The starting design is an 80-residue helical minibinder against a rhodanese-related sulfurtransferase from Hyphomicrobiales.

Target sequence: MTKEVSRSDLAQAMLSKNPPIVFEALDKKYFDHGHLPGAIMMPPAEVAATAQSHVARRDAPVVIYCASDTCANSHEAASELSNLGYSNIAIFTGGKKDWADAGLKLER

Starting design: QSPEEIMRSLFDFALPELAEDIEEMETYEEMEEAVERYLEKLRALISNPEIRKYFEEFAEEFIEKARELFEEYLRRRRRR

Structure prediction before any mutation:
Amino acid sequence: MTKEVSRSDLAQAMLSKNPPIVFEALDKKYFDHGHLPGAIMMPPAEVAATAQSHVARRDAPVVIYCASDTCANSHEAASELSNLGYSNIAIFTGGKKDWADAGLKLER
Amino acid sequence: QSPEEIMRSLFDFALPELAEDIEEMETYEEMEEAVERYLEKLRALISNPEIRKYFEEFAEEFIEKARELFEEYLRRRRRR
């Protein structure tokens, strides 16, 4: 099932004992300018391959985000992964903009 | 939500998680290592220089609360 998480929910999940695998659904140029701490690049054209490489179990907790609340990439990636049997997917709908606007760290 | 409010929320979330981790620990060294792991995770989320001062203040409080909880856990085990 695909769920939506807030910035606060995601930050708390990242501090938890079973943190999610976090994917940025954007291309390398955007990832390199700054991404959430520990996020893995998931180019929109490589969603299935990226998940296969980084997610060992289909029920592992996964969060997907992209640039902002107007960016469709994260929803499209989540839909593709759901169709492939990944069962524990959430979308951080506010995206990189929400994270950065809150003063939280971006890695480069 | 202000940088201070965000910081307080993160520490308020982390404290129960830490408490659970240290409940079964036997030494102050183990407890202190757990505290440092949480502080490193929290520090990794923070970039804004304006909130760095808040981090240090909240971290001192977090360490003090962790020690108090650990000492209470030790006392409870000795009462058996």

The binder's first two helices gather L10, F13, K41, L42 and L45 around target L15. Binder E20 and D21 form salt bridges with target K17, while the loop after the second helix lies along target G103 to K105. All structures and binding effects here are predicted from computer models, not measured. Each mutant is compared with the template, the best design up to that point.

## Mutant 1: L10->R

Binder L10 rests against target L15. Is binding better after L10->R, or not?

Prediction: Not. It's far worse. The mutant cannot be placed reliably on the target, probably because a long, charged side chain suits this hydrophobic contact poorly.

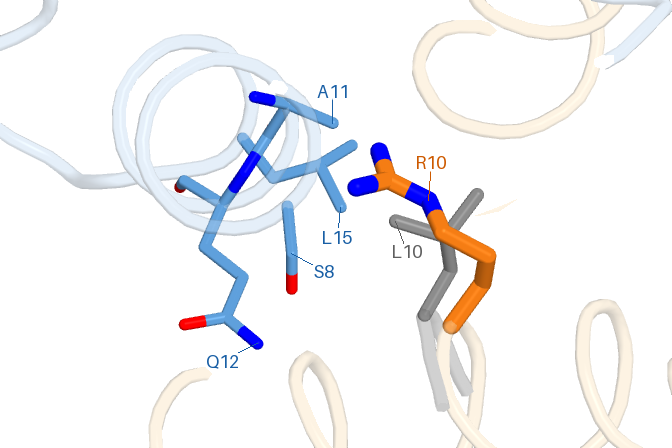
L10->R, overlaid on the template's pose near target A11, Q12 and L15, with the old side chain gray, the new one orange and target residues blue. Here and below, any dashes link polar atoms that lie close in one sampled model; the discussion ignores those that don't recur across predictions.

## Mutant 2: Y38->V

Binder Y38, in the second helix, grazes target L15 and K17. Is the Y38->V variant going to bind the target worse?

Prediction: Yes, worse. Valine makes no lasting target contact and is presumably too short to cover this edge of the interface.

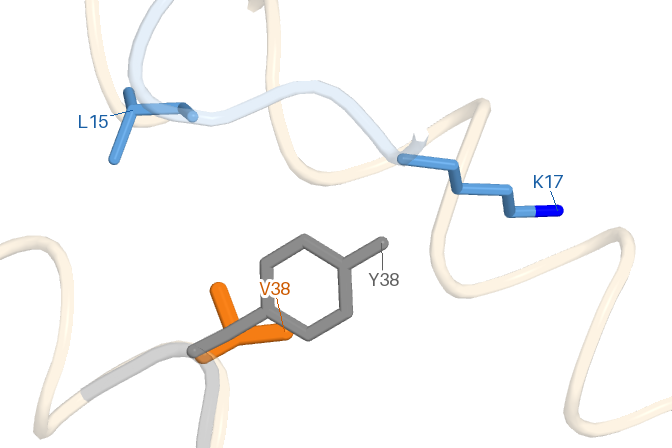
Y38->V with target L15 and K17.

## Mutant 3: F13->Q

Binder F13 lies against target Q12 and L15. Is F13->Q likely to be harmful to binding?

Prediction: Yes, likely harmful. Glutamine meets target S8 and Q12 but misses L15, which binder L10 also loses. The aromatic ring seems to help keep that leucine covered.

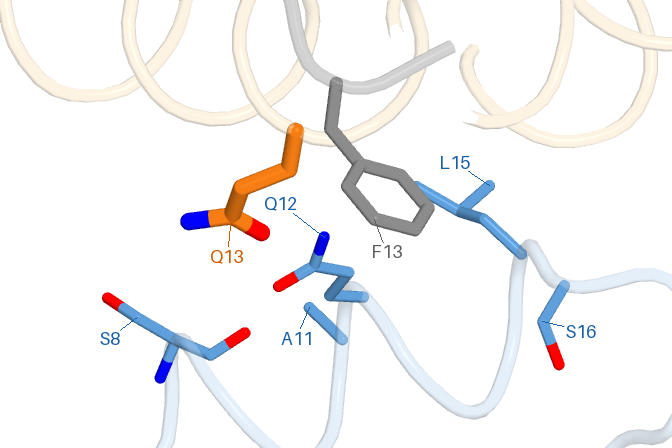
F13->Q with target S8, Q12 and L15.

## Mutant 4: D21->V

Binder D21 pairs its negative charge with target K17. Can you tell me whether D21->V improves affinity?

Prediction: No, affinity drops. No dependable bound arrangement emerges. Valine cannot form a salt bridge, which may be the reason.

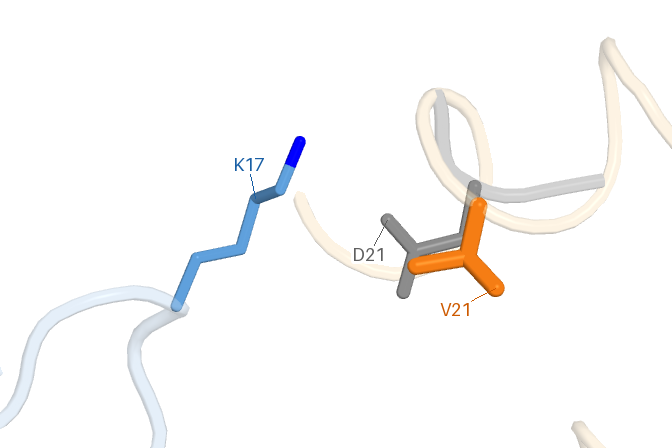
D21->V with target K17.

## Mutant 5: I51->L

Binder I51, in the third helix, just brushes target G103. Weaker or stronger: the binder with I51->L?

Prediction: Much stronger. Leucine settles against G103, and binder S9 gains a hydrogen bond to target Q12. Branching farther from the backbone probably lets leucine fit the target loop more closely. This mutant becomes the template.

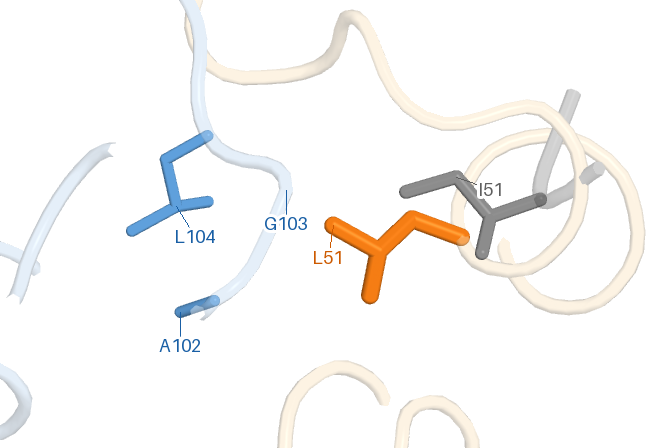
I51->L with target A102, G103 and L104.

## Mutant 6: L45->N

Binder L45 nestles against target L15 and W99, and its backbone hydrogen-bonds to that of target K105. Is binding better after L45->N, or not?

Prediction: Not. It's much worse. The model finds no convincing placement. Asparagine likely puts a polar amide in a greasy pocket that offers it few partners.

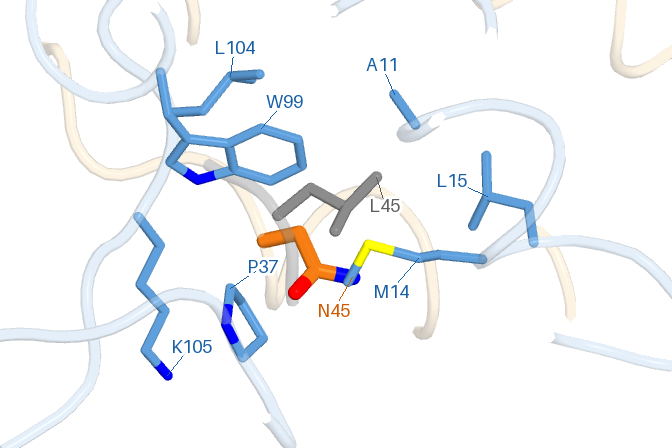
L45->N with target L15, W99 and K105.

## Mutant 7: D21->S

The template retains the salt bridge from binder D21 to target K17. Will the D21->S variant bind worse?

Prediction: Yes, worse. Serine hydrogen-bonds to K17, but a neutral hydroxyl apparently cannot stand in for the charge. Binder Y38 and L45 gain contact with target L15 and P37 respectively, while binder F13 leaves L15 and S9 loses its bond to target Q12.

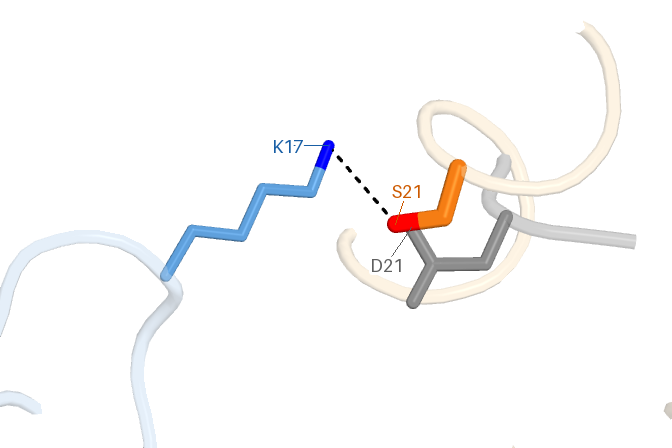
D21->S with target K17.

## Mutant 8: F11->M

Binder F11, in the first helix, has no consistent contact with the target. Is F11->M likely to harm binding?

Prediction: Yes, likely harmful. Methionine makes none either, so the contacts do not explain the result. The ring may support the binder's own fold.

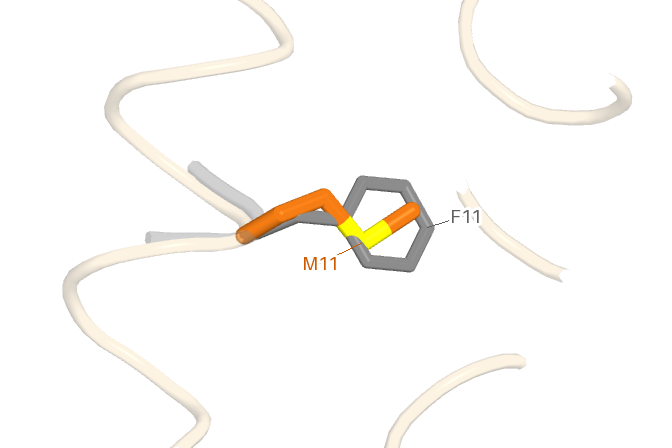
F11->M, with no target residue near enough to draw.

## Mutant 9: I46->Q

Binder I46, in the loop, skims target G103 and K105. Does I46->Q improve affinity for the target?

Prediction: No, affinity falls. Glutamine skims the same residues. Binder L10 and E17 gain contacts, but hydrogen bonds from binder N48 to the target G103 backbone and from S9 to target Q12 disappear. Isoleucine may help hold the loop in shape.

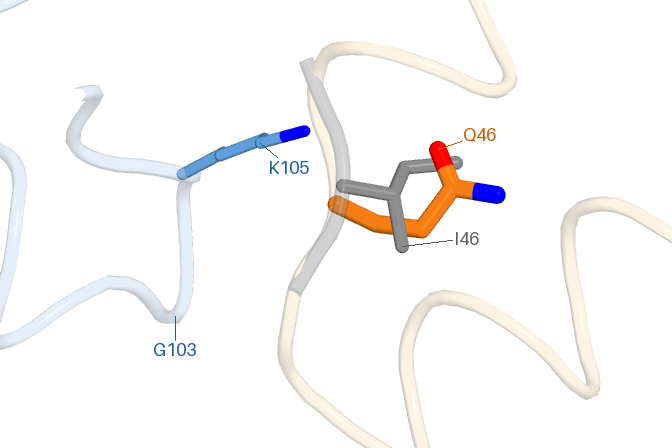
I46->Q with target G103 and K105.

## Mutant 10: F13->L

In the current template, binder F13 covers target Q12, L15 and S16. Weaker or stronger: the binder with F13->L?

Prediction: Far weaker. Like glutamine, leucine touches target S8 and Q12 instead, and binder L10 loses target A11 and L15. Hydrophobicity alone seems insufficient here, and the ring's size and flat shape probably matter.

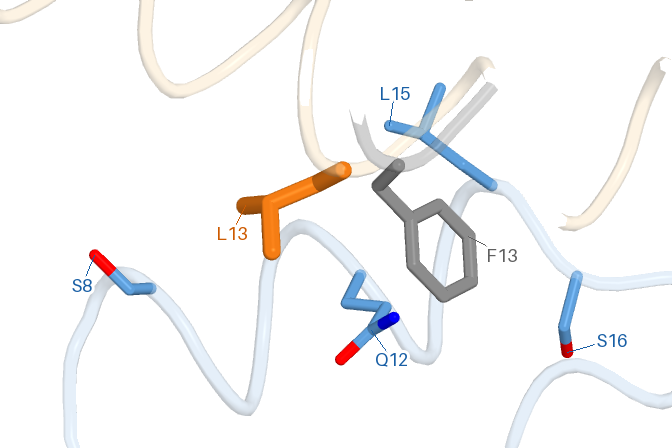
F13->L with target Q12, L15 and S16.

## Mutant 11: Q1->Y

Binder Q1, at the N-terminus, hydrogen-bonds to target R7. Is binding better after Q1->Y, or not?

Prediction: Not. It's far worse. The mutant's position on the target is uncertain. Tyrosine may disrupt the bond to R7, though that hardly explains so large an effect.

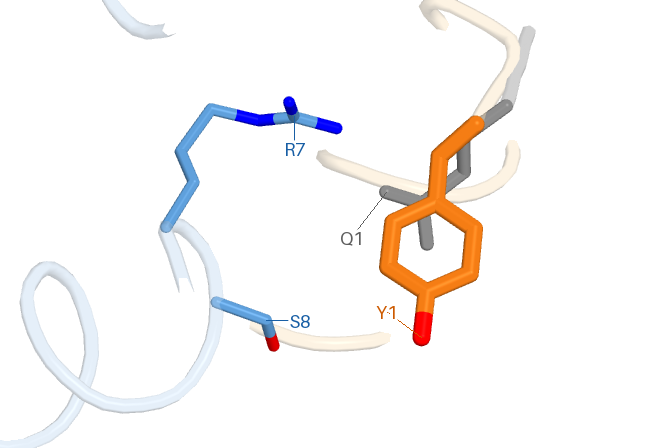
Q1->Y with target R7 and S8.

## Mutant 12: A44->M

Binder A44, late in the second helix, lightly touches target P37 and K105. Is the A44->M variant going to bind worse?

Prediction: Yes, worse. Methionine adds only a glancing contact with target E107. Binder S47 gains a hydrogen bond to the target L104 backbone, but Q1 loses its bond to target R7. The extra bulk may shift the binder without filling a pocket.

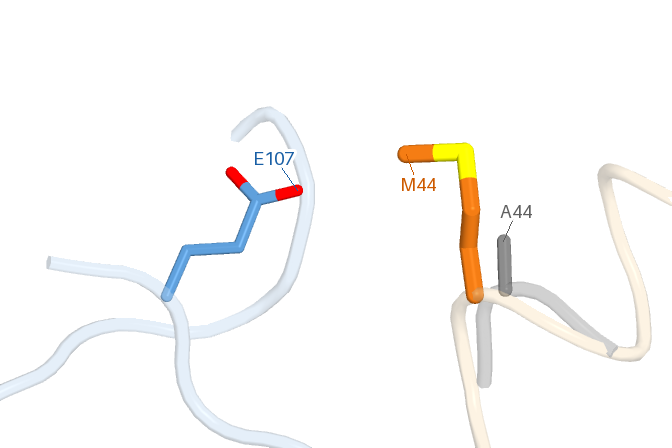
A44->M with target E107.

## Mutant 13: L42->F

Binder L42 presses against target L15. Is L42->F likely to be harmful to binding?

Prediction: Yes, likely harmful. Phenylalanine keeps that contact, so the cause is unclear. Perhaps the larger ring crowds its neighbours.

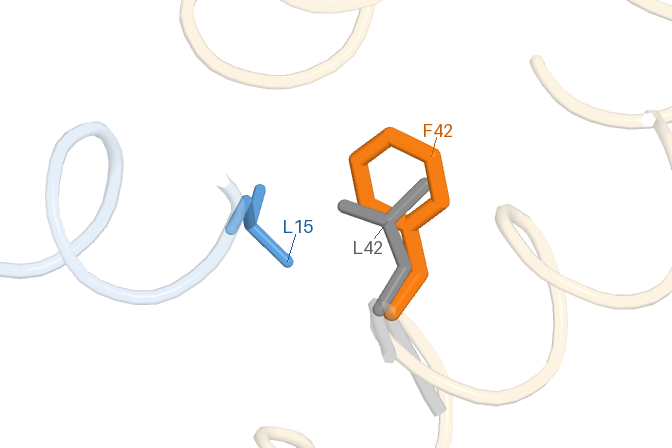
L42->F with target L15.

## Mutant 14: D21->A

Binder D21 still forms its ion pair with target K17. Can you tell me whether D21->A improves affinity?

Prediction: No, affinity drops. Alanine has no stable target contact, and binder S9 loses its bond to target Q12. Valine, serine and alanine all lack the negative charge, the likeliest shared cause.

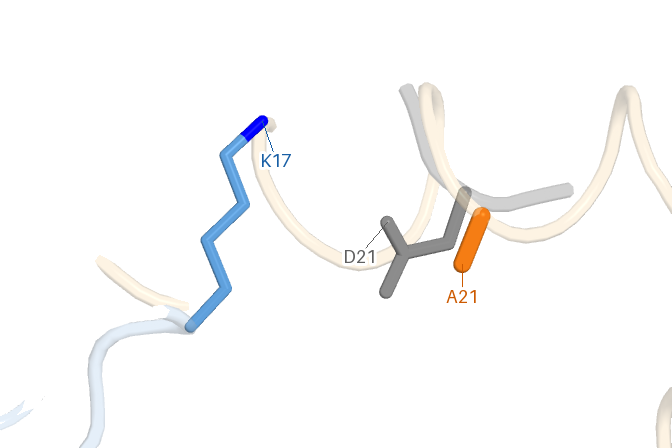
D21->A with target K17.

## Mutant 15: K41->E

Binder K41 lies along target L15 and hydrogen-bonds to its backbone. Weaker or stronger: the binder with K41->E?

Prediction: Much weaker. Glutamate only grazes L15, and binder L10 loses target A11 and L15. Lysine probably fits because its long hydrocarbon stem covers the leucine while its amine donates a hydrogen bond, which a carboxylate cannot do.

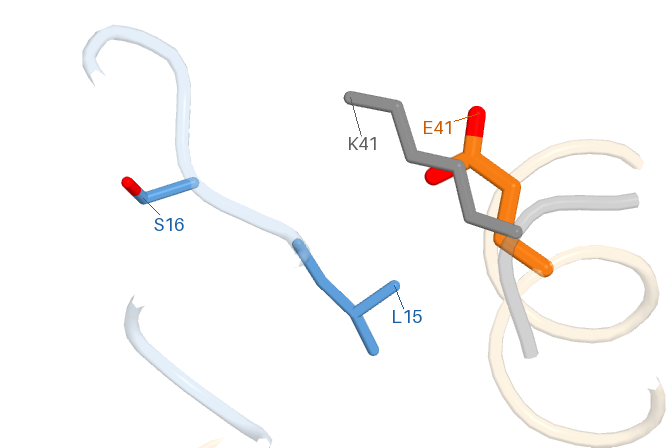
K41->E with target L15 and S16.

## Mutant 16: S47->G

Binder S47 hydrogen-bonds to the target G103 backbone through both its backbone and its side chain, and leans on target K105. Is binding better after S47->G, or not?

Prediction: Far better, yes. Glycine keeps only the backbone bond, but binder L51 now reaches target L104, L10 meets target Q12, and binder E17 gains a backbone hydrogen bond with target K17. Glycine's conformational freedom may let the loop seat more closely. This mutant becomes the template.

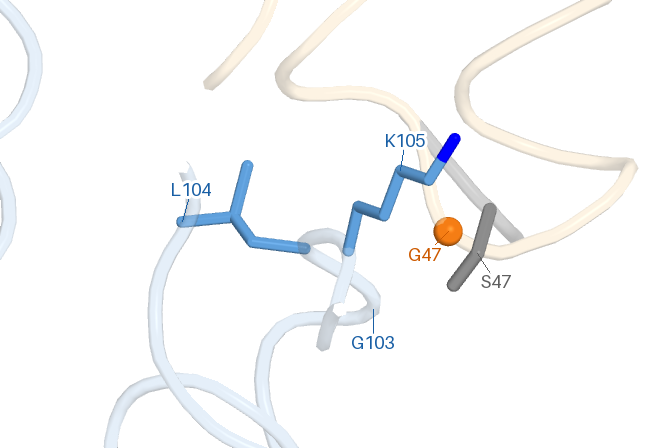
S47->G with target G103, L104 and K105.

## What the target wants

The best design overall carries I51->L/S47->G. It is predicted to bind far better than the starting design, with a confidently modelled interface.

Final design: QSPEEIMRSLFDFALPELAEDIEEMETYEEMEEAVERYLEKLRALIGNPELRKYFEEFAEEFIEKARELFEEYLRRRRRR

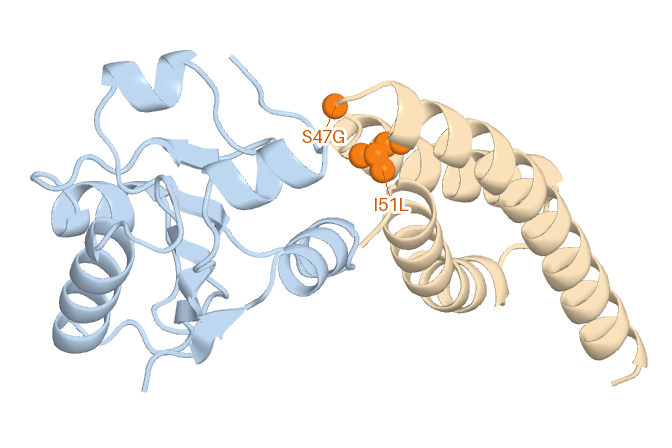
The final complex, with the target pale blue, the binder pale orange and the side chains changed by I51->L/S47->G as orange spheres.

The predictions favor a closely fitted hydrophobic collar around target L15: leucines at binder positions 10, 42 and 45, the last also reaching target W99, and phenylalanine at 13. Lysine at 41 adds a long stem and a hydrogen-bond donor. Opposite target K17 they favor a negative charge at binder position 21, alongside the salt bridges from binder E17 and E20. Along target G103 to K105 they favor backbone hydrogen bonds, glycine at binder position 47 and leucine at 51. Binder Q1 and S9 supply polar partners for target R7 and Q12.

The predictions disfavor polar replacements in the collar, leucine at binder position 13, neutral residues at 21, glutamate at 41, tyrosine at 1 and added bulk at 42 or 44. They also favor keeping binder F11, Y38 and I46, although these touch the target little or not at all.